The target is the DUF6894 domain-containing protein from *Sphingomonas*.

Target sequence: MPAYSFHLCTLDTSRPIKNDHHEFPDVGAALAEAARIGRGMIRQRVRRKPCELRARLDVRDEGDAPVARILLAELARQMS

Starting design, a nanobody numbered straight through from its first residue: QVQLVESGGGLVQAGGSLRLSCAASGFTDNVWRMEWYRQAPGKEREGVGGILSDGHGTRYADSVKGRFTISRDNAKNTVYLQMNSLKPEDTAVYYCNVVVRISPVIELHYWGQGTQVTVSA

Backbone model:
């Protein structure tokens, strides 16, 4: 199965959310997991006085190339 | 089915010019931006520059500013990379990347197969 990694990207930082790559049947499945992670992060930040900047959650392939991105500020607006 | 086809690569002497094309098919009007990347042997893939879907808002890596120009023909759904004053360090596989916004929240990235550019001294 193809492998994907998840990175939280802010203005000056990019850090993995989960260690190493994880196998998914396709990019759609990886994106669904990224969306679940993103919603969890937003709920936690809303409860703790979020100082949200232009953060995004990348889904990257094995070559470290982004194949999908979730725009967290926009996701937070949709959840409100 | 979405397809990206790069063309225009080749061998050129230092100081020369090349024009790369990236033809996109199977996309709708929801393309947000198109970008060029390159990957030299033994190095990570790096961004070269990009252009927004309306043809404005070009951006370039510092290493190529003033030498490379990105343009877009929306009628042909094609982006161009004009590379002038080429240097041996520009040798790389050049990739087209199309960014599609499928919602206000989600961007998808599509990659071409790449086209080789070799700049000889």
């Amino acid at each position: 199965m193809p492998a994907y990694s998840f990175h939280l990207c802010t203005l000056d930082t990019s850090r993995p959310i989960k260690n190493d790559h994880h196998e998914f049947p396709d990019v759609g499945a990886a994106l669904a997991e990224a969306a679940r992670i993103g919603r969890g992060m937003i709920r936690q930040r809303v409860r703790r006085k979020p100082c949200e900047l232009r953060a995004r959650l990348d889904v990257r392939d094995e070559g470290d190339a982004p194949v999908a991105r979730i725009l967290l500020a926009e996701l937070a607006r949709q959840m409100s | 089915q979405v397809q990206l086809v790069e063309s225009g690569g080749g061998l050129v002497q230092a100081g020369g010019s090349l024009r790369l094309s990236c033809a996109a098919s199977g996309f709708t009007d929801n393309v947000w931006r198109m970008e060029w990347y390159r990957q030299a042997p033994g190095k990570e893939r790096e961004g070269v520059g990009g252009i927004l879907s309306d043809g404005h808002g070009t951006r370039y890596a510092d290493s190529v500013k003033g030498r490379f120009t990105i343009s877009r023909d929306n009628a042909k759904n094609t982006v161009y990379l004009q590379m002038n004053s080429l240097k041996p360090e520009d040798t790389a596989v050049y990739y087209c990347n199309v960014v599609v916004r499928i919602s206000p929240v989600i961007e998808l990235h599509y990659w071409g197969q790449g086209t080789q550019v070799t700049v000889s001294a």

No binding was measured for anything described here; every structure and every effect is a computed prediction.

## Mutant 1: positions 101, 104 and 106

This mutant carried three replacements in the binder's CDR3 loop: R to N at position 101, P to Y at position 104 and I to R at position 106. In the starting design, R101 made only slight contact with the target's L71. P104 lightly touched the target's L71, E74 and Q78, and I106 lay against L31, a leucine on a target helix.

If the binder is given these three replacements together, it will likely bind the target much worse. The starting design remained the best design so far. The model could not settle on a dependable placement for the new side chains. One possible reason is that R106 would set a charge against the oily L31, but the three replacements were not separated, so the blame cannot be assigned.

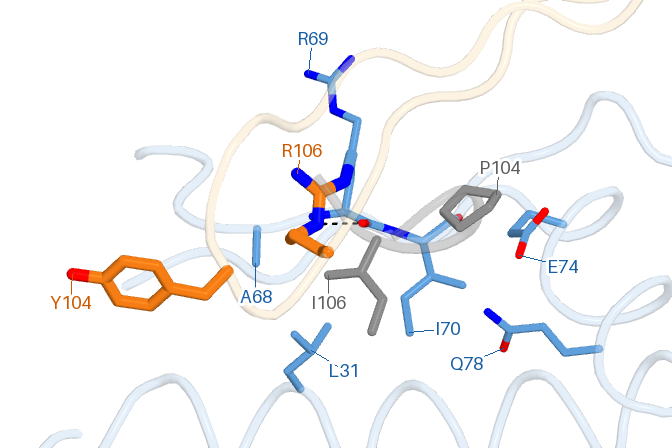
I to R at position 106 and P to Y at position 104, near target residues L31, E74 and Q78, with the old side chains in gray, the new ones in orange and the target's residues in blue. Each close-up shows one of several predicted models, with close polar atoms joined by dashes; a bond that most other predictions lack is treated as absent in the text.

## Mutant 2: positions 105, 107 and 109

The next mutant combined V to A at position 105, E to P at position 107 and H to A at position 109, all in CDR3. These three binder residues each paired backbone to backbone with a target strand: V105 with L71, E107 with R69 and H109 with V67. Their side chains also made contact, V105 with the target's E74, L75 and Q78, E107 with L71, and H109 with P66 and V67.

Here the trio was predicted to lower binding sharply, and the starting design stayed in place. No trustworthy set of new contacts came out of the model. Proline has less capacity for backbone hydrogen bonding than other residues, which may have hurt at position 107, though the mutant cannot show which replacement mattered most.

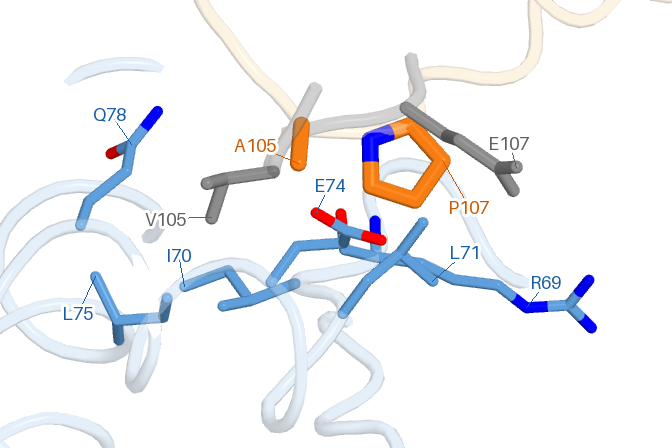
V to A at position 105 and E to P at position 107, laid onto the earlier design's pose, near target residues R69, L71, E74 and L75.

## Mutant 3: position 109

This mutant had a single replacement, H to E at position 109. As before, H109 rested on the target's P66 and V67 and shared a backbone-to-backbone hydrogen bond with V67.

As long as E is included at position 109, the binder is expected to fall far behind the best design so far, which was still the starting design. The predicted position of E109 was too uncertain to read contacts from. A likely reason is that the replacement gave up an aromatic ring for a charged chain beside the nonpolar P66 and V67.

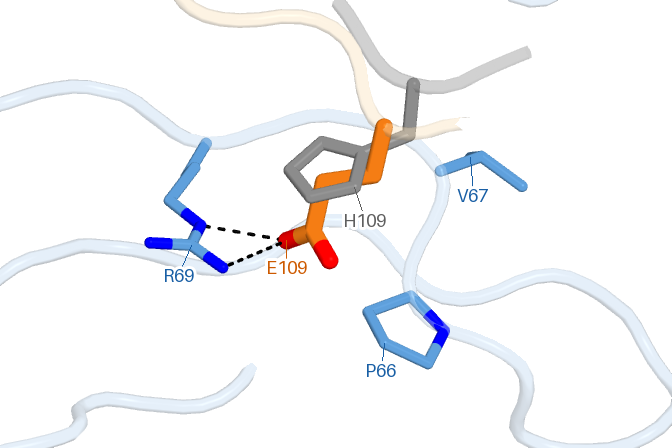
H to E at position 109, near target residues P66, V67 and R69.

## Mutant 4: position 108

Here the replacement was L to A at position 108, next door in CDR3. L108 had sat against A68, on the target's strand.

If the binder is given alanine here, it will likely bind the target worse, so leucine was kept. A108 made only faint contact with the target's V67 and A68. The smaller side chain probably offered too little nonpolar surface to this part of the target.

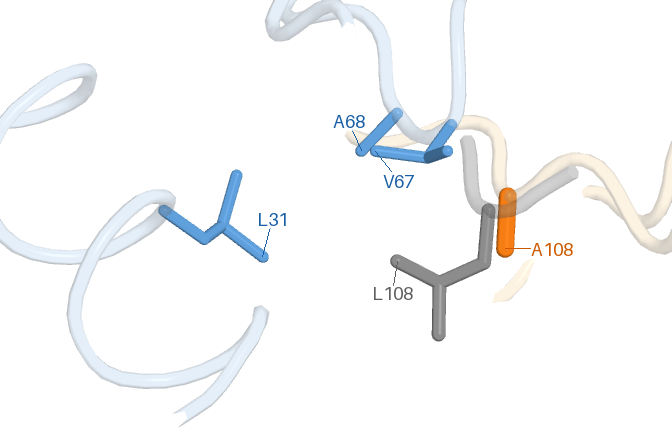
L to A at position 108, near target residues L31, V67 and A68.

## Mutant 5: position 101

This mutant had R to M at position 101, near the start of the contacting stretch of CDR3. R101 had only a light contact with the target's L71.

Here methionine was predicted to keep binding about steady, and the starting design was retained. M101 settled more firmly against L71, as suits two nonpolar side chains, while L108 elsewhere in the loop lost its contact with A68. The gain and the loss may have roughly cancelled.

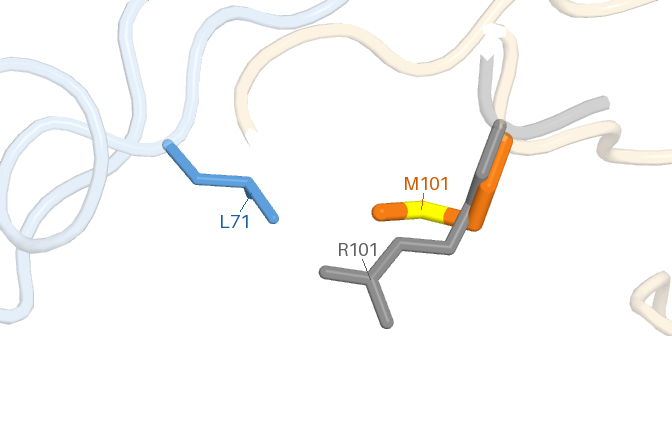
R to M at position 101, near target residue L71.

## Mutant 6: position 104

The replacement was P to T at position 104. P104 had brushed the target's L71, E74 and Q78 without holding closely to any of them.

As long as threonine is included, the binder is expected to track the best design so far closely; the starting design still held that place. T104 formed a hydrogen bond to Q78 on the target helix. A polar side chain can plausibly meet a polar glutamine there, but the new bond brought no clear predicted benefit.

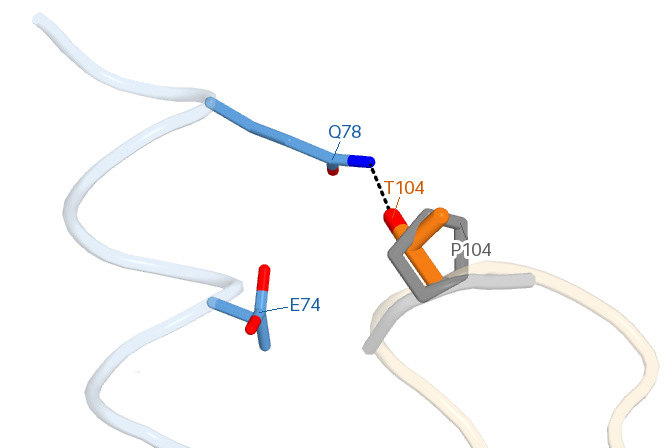
P to T at position 104, near target residues E74 and Q78.

## Mutant 7: positions 101, 104 and 107

Three replacements were combined: R to Y at position 101, P to A at position 104 and E to M at position 107. R101 and P104 had made light contacts, the first with the target's L71 and the second with L71, E74 and Q78. E107 had done more, pairing its backbone with that of R69 and resting its side chain on L71.

If the binder is given this combination, it will likely bind the target worse, and none of it was carried forward. The new side chains could not be placed with any assurance. Losing the negative charge of E107 close to the positively charged R69 is one possible cause, but the mutant does not isolate it.

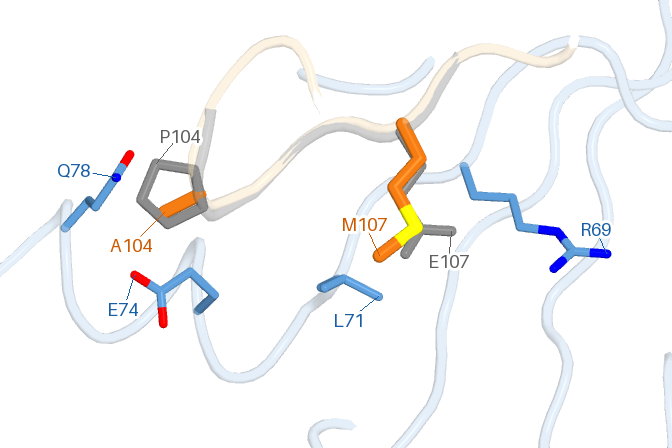
E to M at position 107 and P to A at position 104, near target residues R69, L71, E74 and Q78.

## Mutant 8: position 108

This mutant returned to position 108 with L to P. In the starting design, still the best, L108 lay on the target's A68.

Here proline was predicted to lower binding severely, so leucine stayed. The model gave no reliable contacts for P108. Proline's rigid ring may have disturbed the loop's backbone, whose residues on either side, E107 and H109, both pair with the target strand.

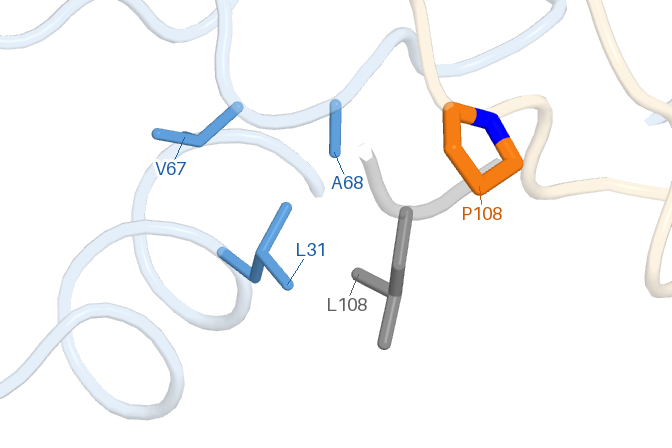
L to P at position 108, near target residues L31, V67 and A68.

## Mutant 9: position 101

The replacement was R to K at position 101, where R101 only grazed the target's L71.

As long as lysine is included by itself, the binder is expected to perform much like the best design so far, and the starting design was kept. K101 held no lasting contact with the target. The positive charge was preserved and there was little contact to lose, which probably explains the small effect.

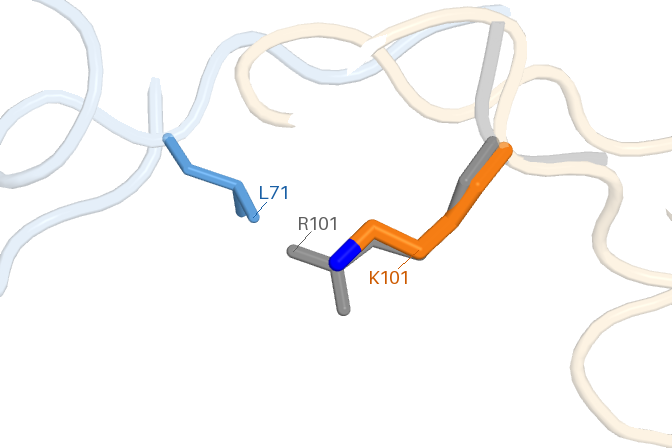
R to K at position 101, near target residue L71.

## Mutant 10: position 109

This mutant had H to W at position 109. H109 had been in contact with the target's P66 and V67, with its backbone bonded to that of V67.

If the binder is given tryptophan here, it will likely bind the target better. This mutant became the best design so far, and W109 was carried forward. W109 kept the backbone bond and both earlier contacts, and also reached R69. L108 lost its contact with A68, a loss that did not cancel the predicted gain. The larger aromatic surface probably suited the nonpolar P66 and V67 and could also lie along R69.

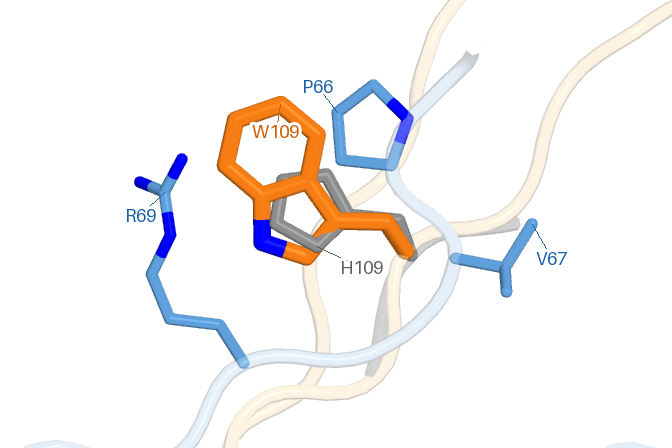
H to W at position 109, near target residues P66, V67 and R69.

## Mutant 11: positions 101, 103 and 105

On top of W109, this mutant added R to K at position 101, S to Q at position 103 and V to A at position 105. R101 had a weak contact with the target's L71, and S103 had no lasting one. V105 paired its backbone with L71 and touched E74, L75 and Q78.

Here the three replacements together were predicted to raise binding. The mutant became the best design so far, and K101, Q103 and A105 were carried forward with W109. Q103 gained a hydrogen bond to the target's Q78, a reasonable match between two polar side chains. A105 kept the backbone bond to L71 and the contacts with E74 and L75, while P104 moved against E74. K101 still only grazed L71. Lysine had made little difference alone, but the shares of Q103 and A105 cannot be separated.

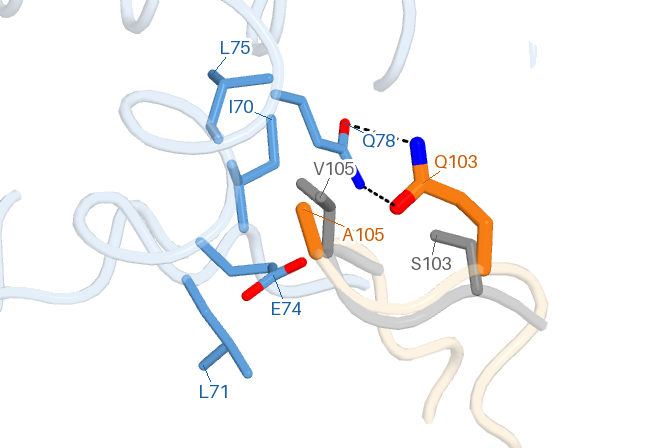
V to A at position 105 and S to Q at position 103, near target residues L71, E74, L75 and Q78.

## Mutant 12: position 109

The replacement was W to E at position 109. W109 covered the target's P66, V67 and R69 and held the backbone bond to V67.

As long as glutamate is included, the binder is expected to fall far short of the best design so far, so W109 stayed. E109 had no dependable predicted placement. As with the same residue in the earlier background, the likely cost was an aromatic surface traded for a charged chain.

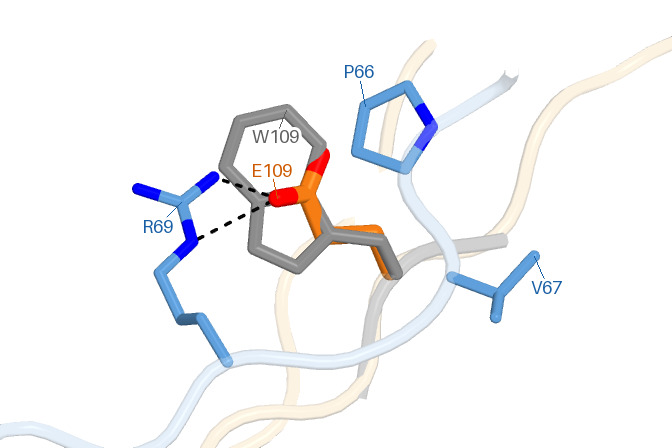
W to E at position 109, near target residues P66, V67 and R69.

## Mutant 13: position 104

This mutant had P to G at position 104. In the best design so far, P104 rested against E74 on the target helix.

If the binder is given glycine here, it will likely bind the target worse, and P104 was kept. G104 made only passing contact with L71, E74 and Q78. Q103 exchanged its side-chain hydrogen bond to Q78 for one made by its backbone. Glycine has no side chain to cover E74 and makes the loop more flexible, and either could account for the drop.

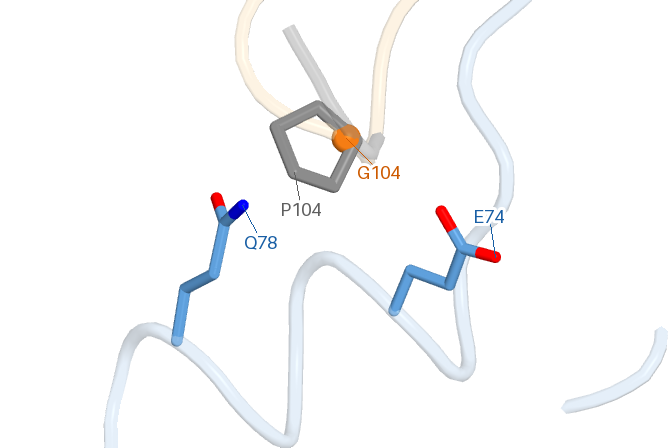
P to G at position 104, near target residues E74 and Q78.

## Mutant 14: position 108

The replacement was L to I at position 108. With W109 in place, L108 made only light contact with the target's L31, V67 and A68.

Here isoleucine was predicted to keep binding about steady, and leucine was retained. I108 lightly touched the same three residues. The two side chains are alike in size and equally nonpolar, which fits the lack of change.

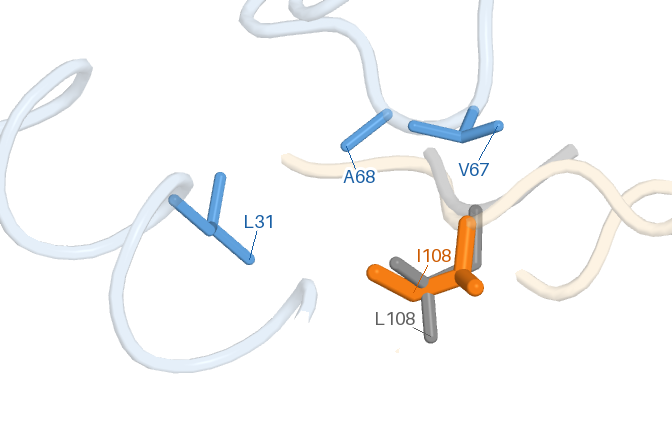
L to I at position 108, near target residues L31, V67 and A68.

## Mutant 15: position 109

This mutant had W to D at position 109, replacing the tryptophan that lay over the target's P66, V67 and R69.

As long as aspartate is included, the binder is expected to underperform the best design so far, so W109 remained. D109 formed a salt bridge with R69 and kept the contacts with P66 and V67 and the backbone bond. L108 regained A68, but Q103 lost its hydrogen bond to Q78 and E107 its side-chain contact with R69. The charge pairing probably did not make up for the lost aromatic surface.

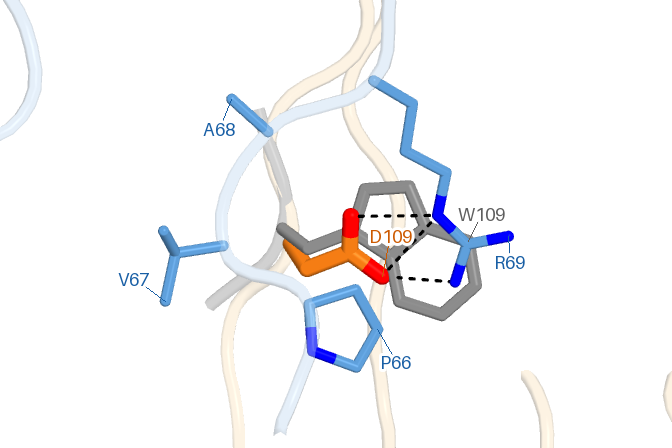
W to D at position 109, near target residues P66, V67, A68 and R69.

## Mutant 16: position 109

The replacement was W to Q at position 109, again removing the ring that covered the target's P66, V67 and R69.

If the binder is given glutamine here, it will likely bind the target much worse, and W109 was kept. Q109 still touched P66 and V67 and held the backbone bond to V67. E107 formed a salt bridge with R69 and L108 regained A68, while Q103 lost its bond to Q78. Losing the large aromatic side chain is the likeliest cause, but the contacts do not explain why glutamine fell further than aspartate.

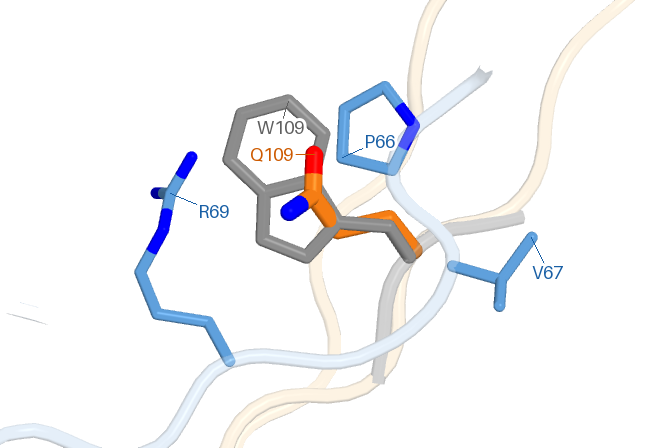
W to Q at position 109, near target residues P66, V67 and R69.

## The best design

The best design overall was Mutant 11, which carries K101, Q103, A105 and W109. It was predicted to bind far better than the starting design, with moderate confidence in its interface.

Final sequence: QVQLVESGGGLVQAGGSLRLSCAASGFTDNVWRMEWYRQAPGKEREGVGGILSDGHGTRYADSVKGRFTISRDNAKNTVYLQMNSLKPEDTAVYYCNVVVKIQPAIELWYWGQGTQVTVSA

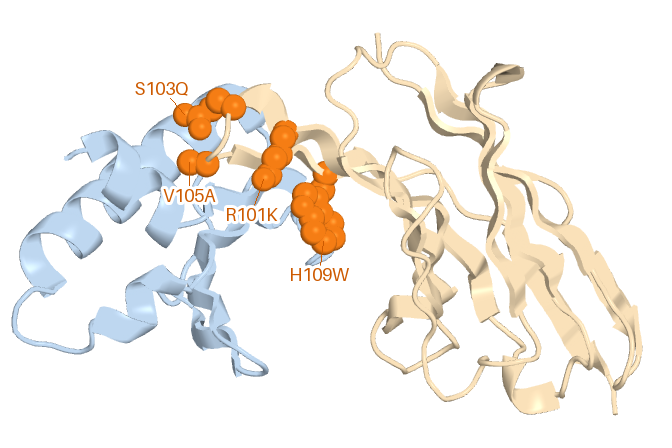
The whole final complex, with the target in pale blue, the binder in pale orange and the side chains that differ from the start as orange spheres.

## What this target wants from a binder

The predictions favor a CDR3 that runs along the target's strand from V67 to L71, with the backbones of 105, 107 and 109 bonded to L71, R69 and V67. Position 109 has the clearest preference: a large aromatic side chain over P66, V67 and R69. Tryptophan was favored over histidine, while glutamate, aspartate and glutamine all fell behind, even when aspartate gained a salt bridge.

Position 108 favors a mid-sized nonpolar side chain. Leucine and isoleucine were about equal, alanine was worse and proline much worse. Position 104 favors proline over glycine, and threonine matched proline in the starting design. Position 101 is tolerant, with arginine, lysine and methionine roughly equal.

Other lessons are less certain. Glutamine at 103 and alanine at 105 came in together, so they are favored only as a pair. Isoleucine at 106, against L31, and glutamate at 107, beside R69, look worth keeping, but they were changed only in combinations. The binder's W111, on A65 and P66, and R33, whose positive charge sits close to that of R69, were never varied. Above all, the predictions advise against giving up the aromatic ring at 109 or putting proline at 108.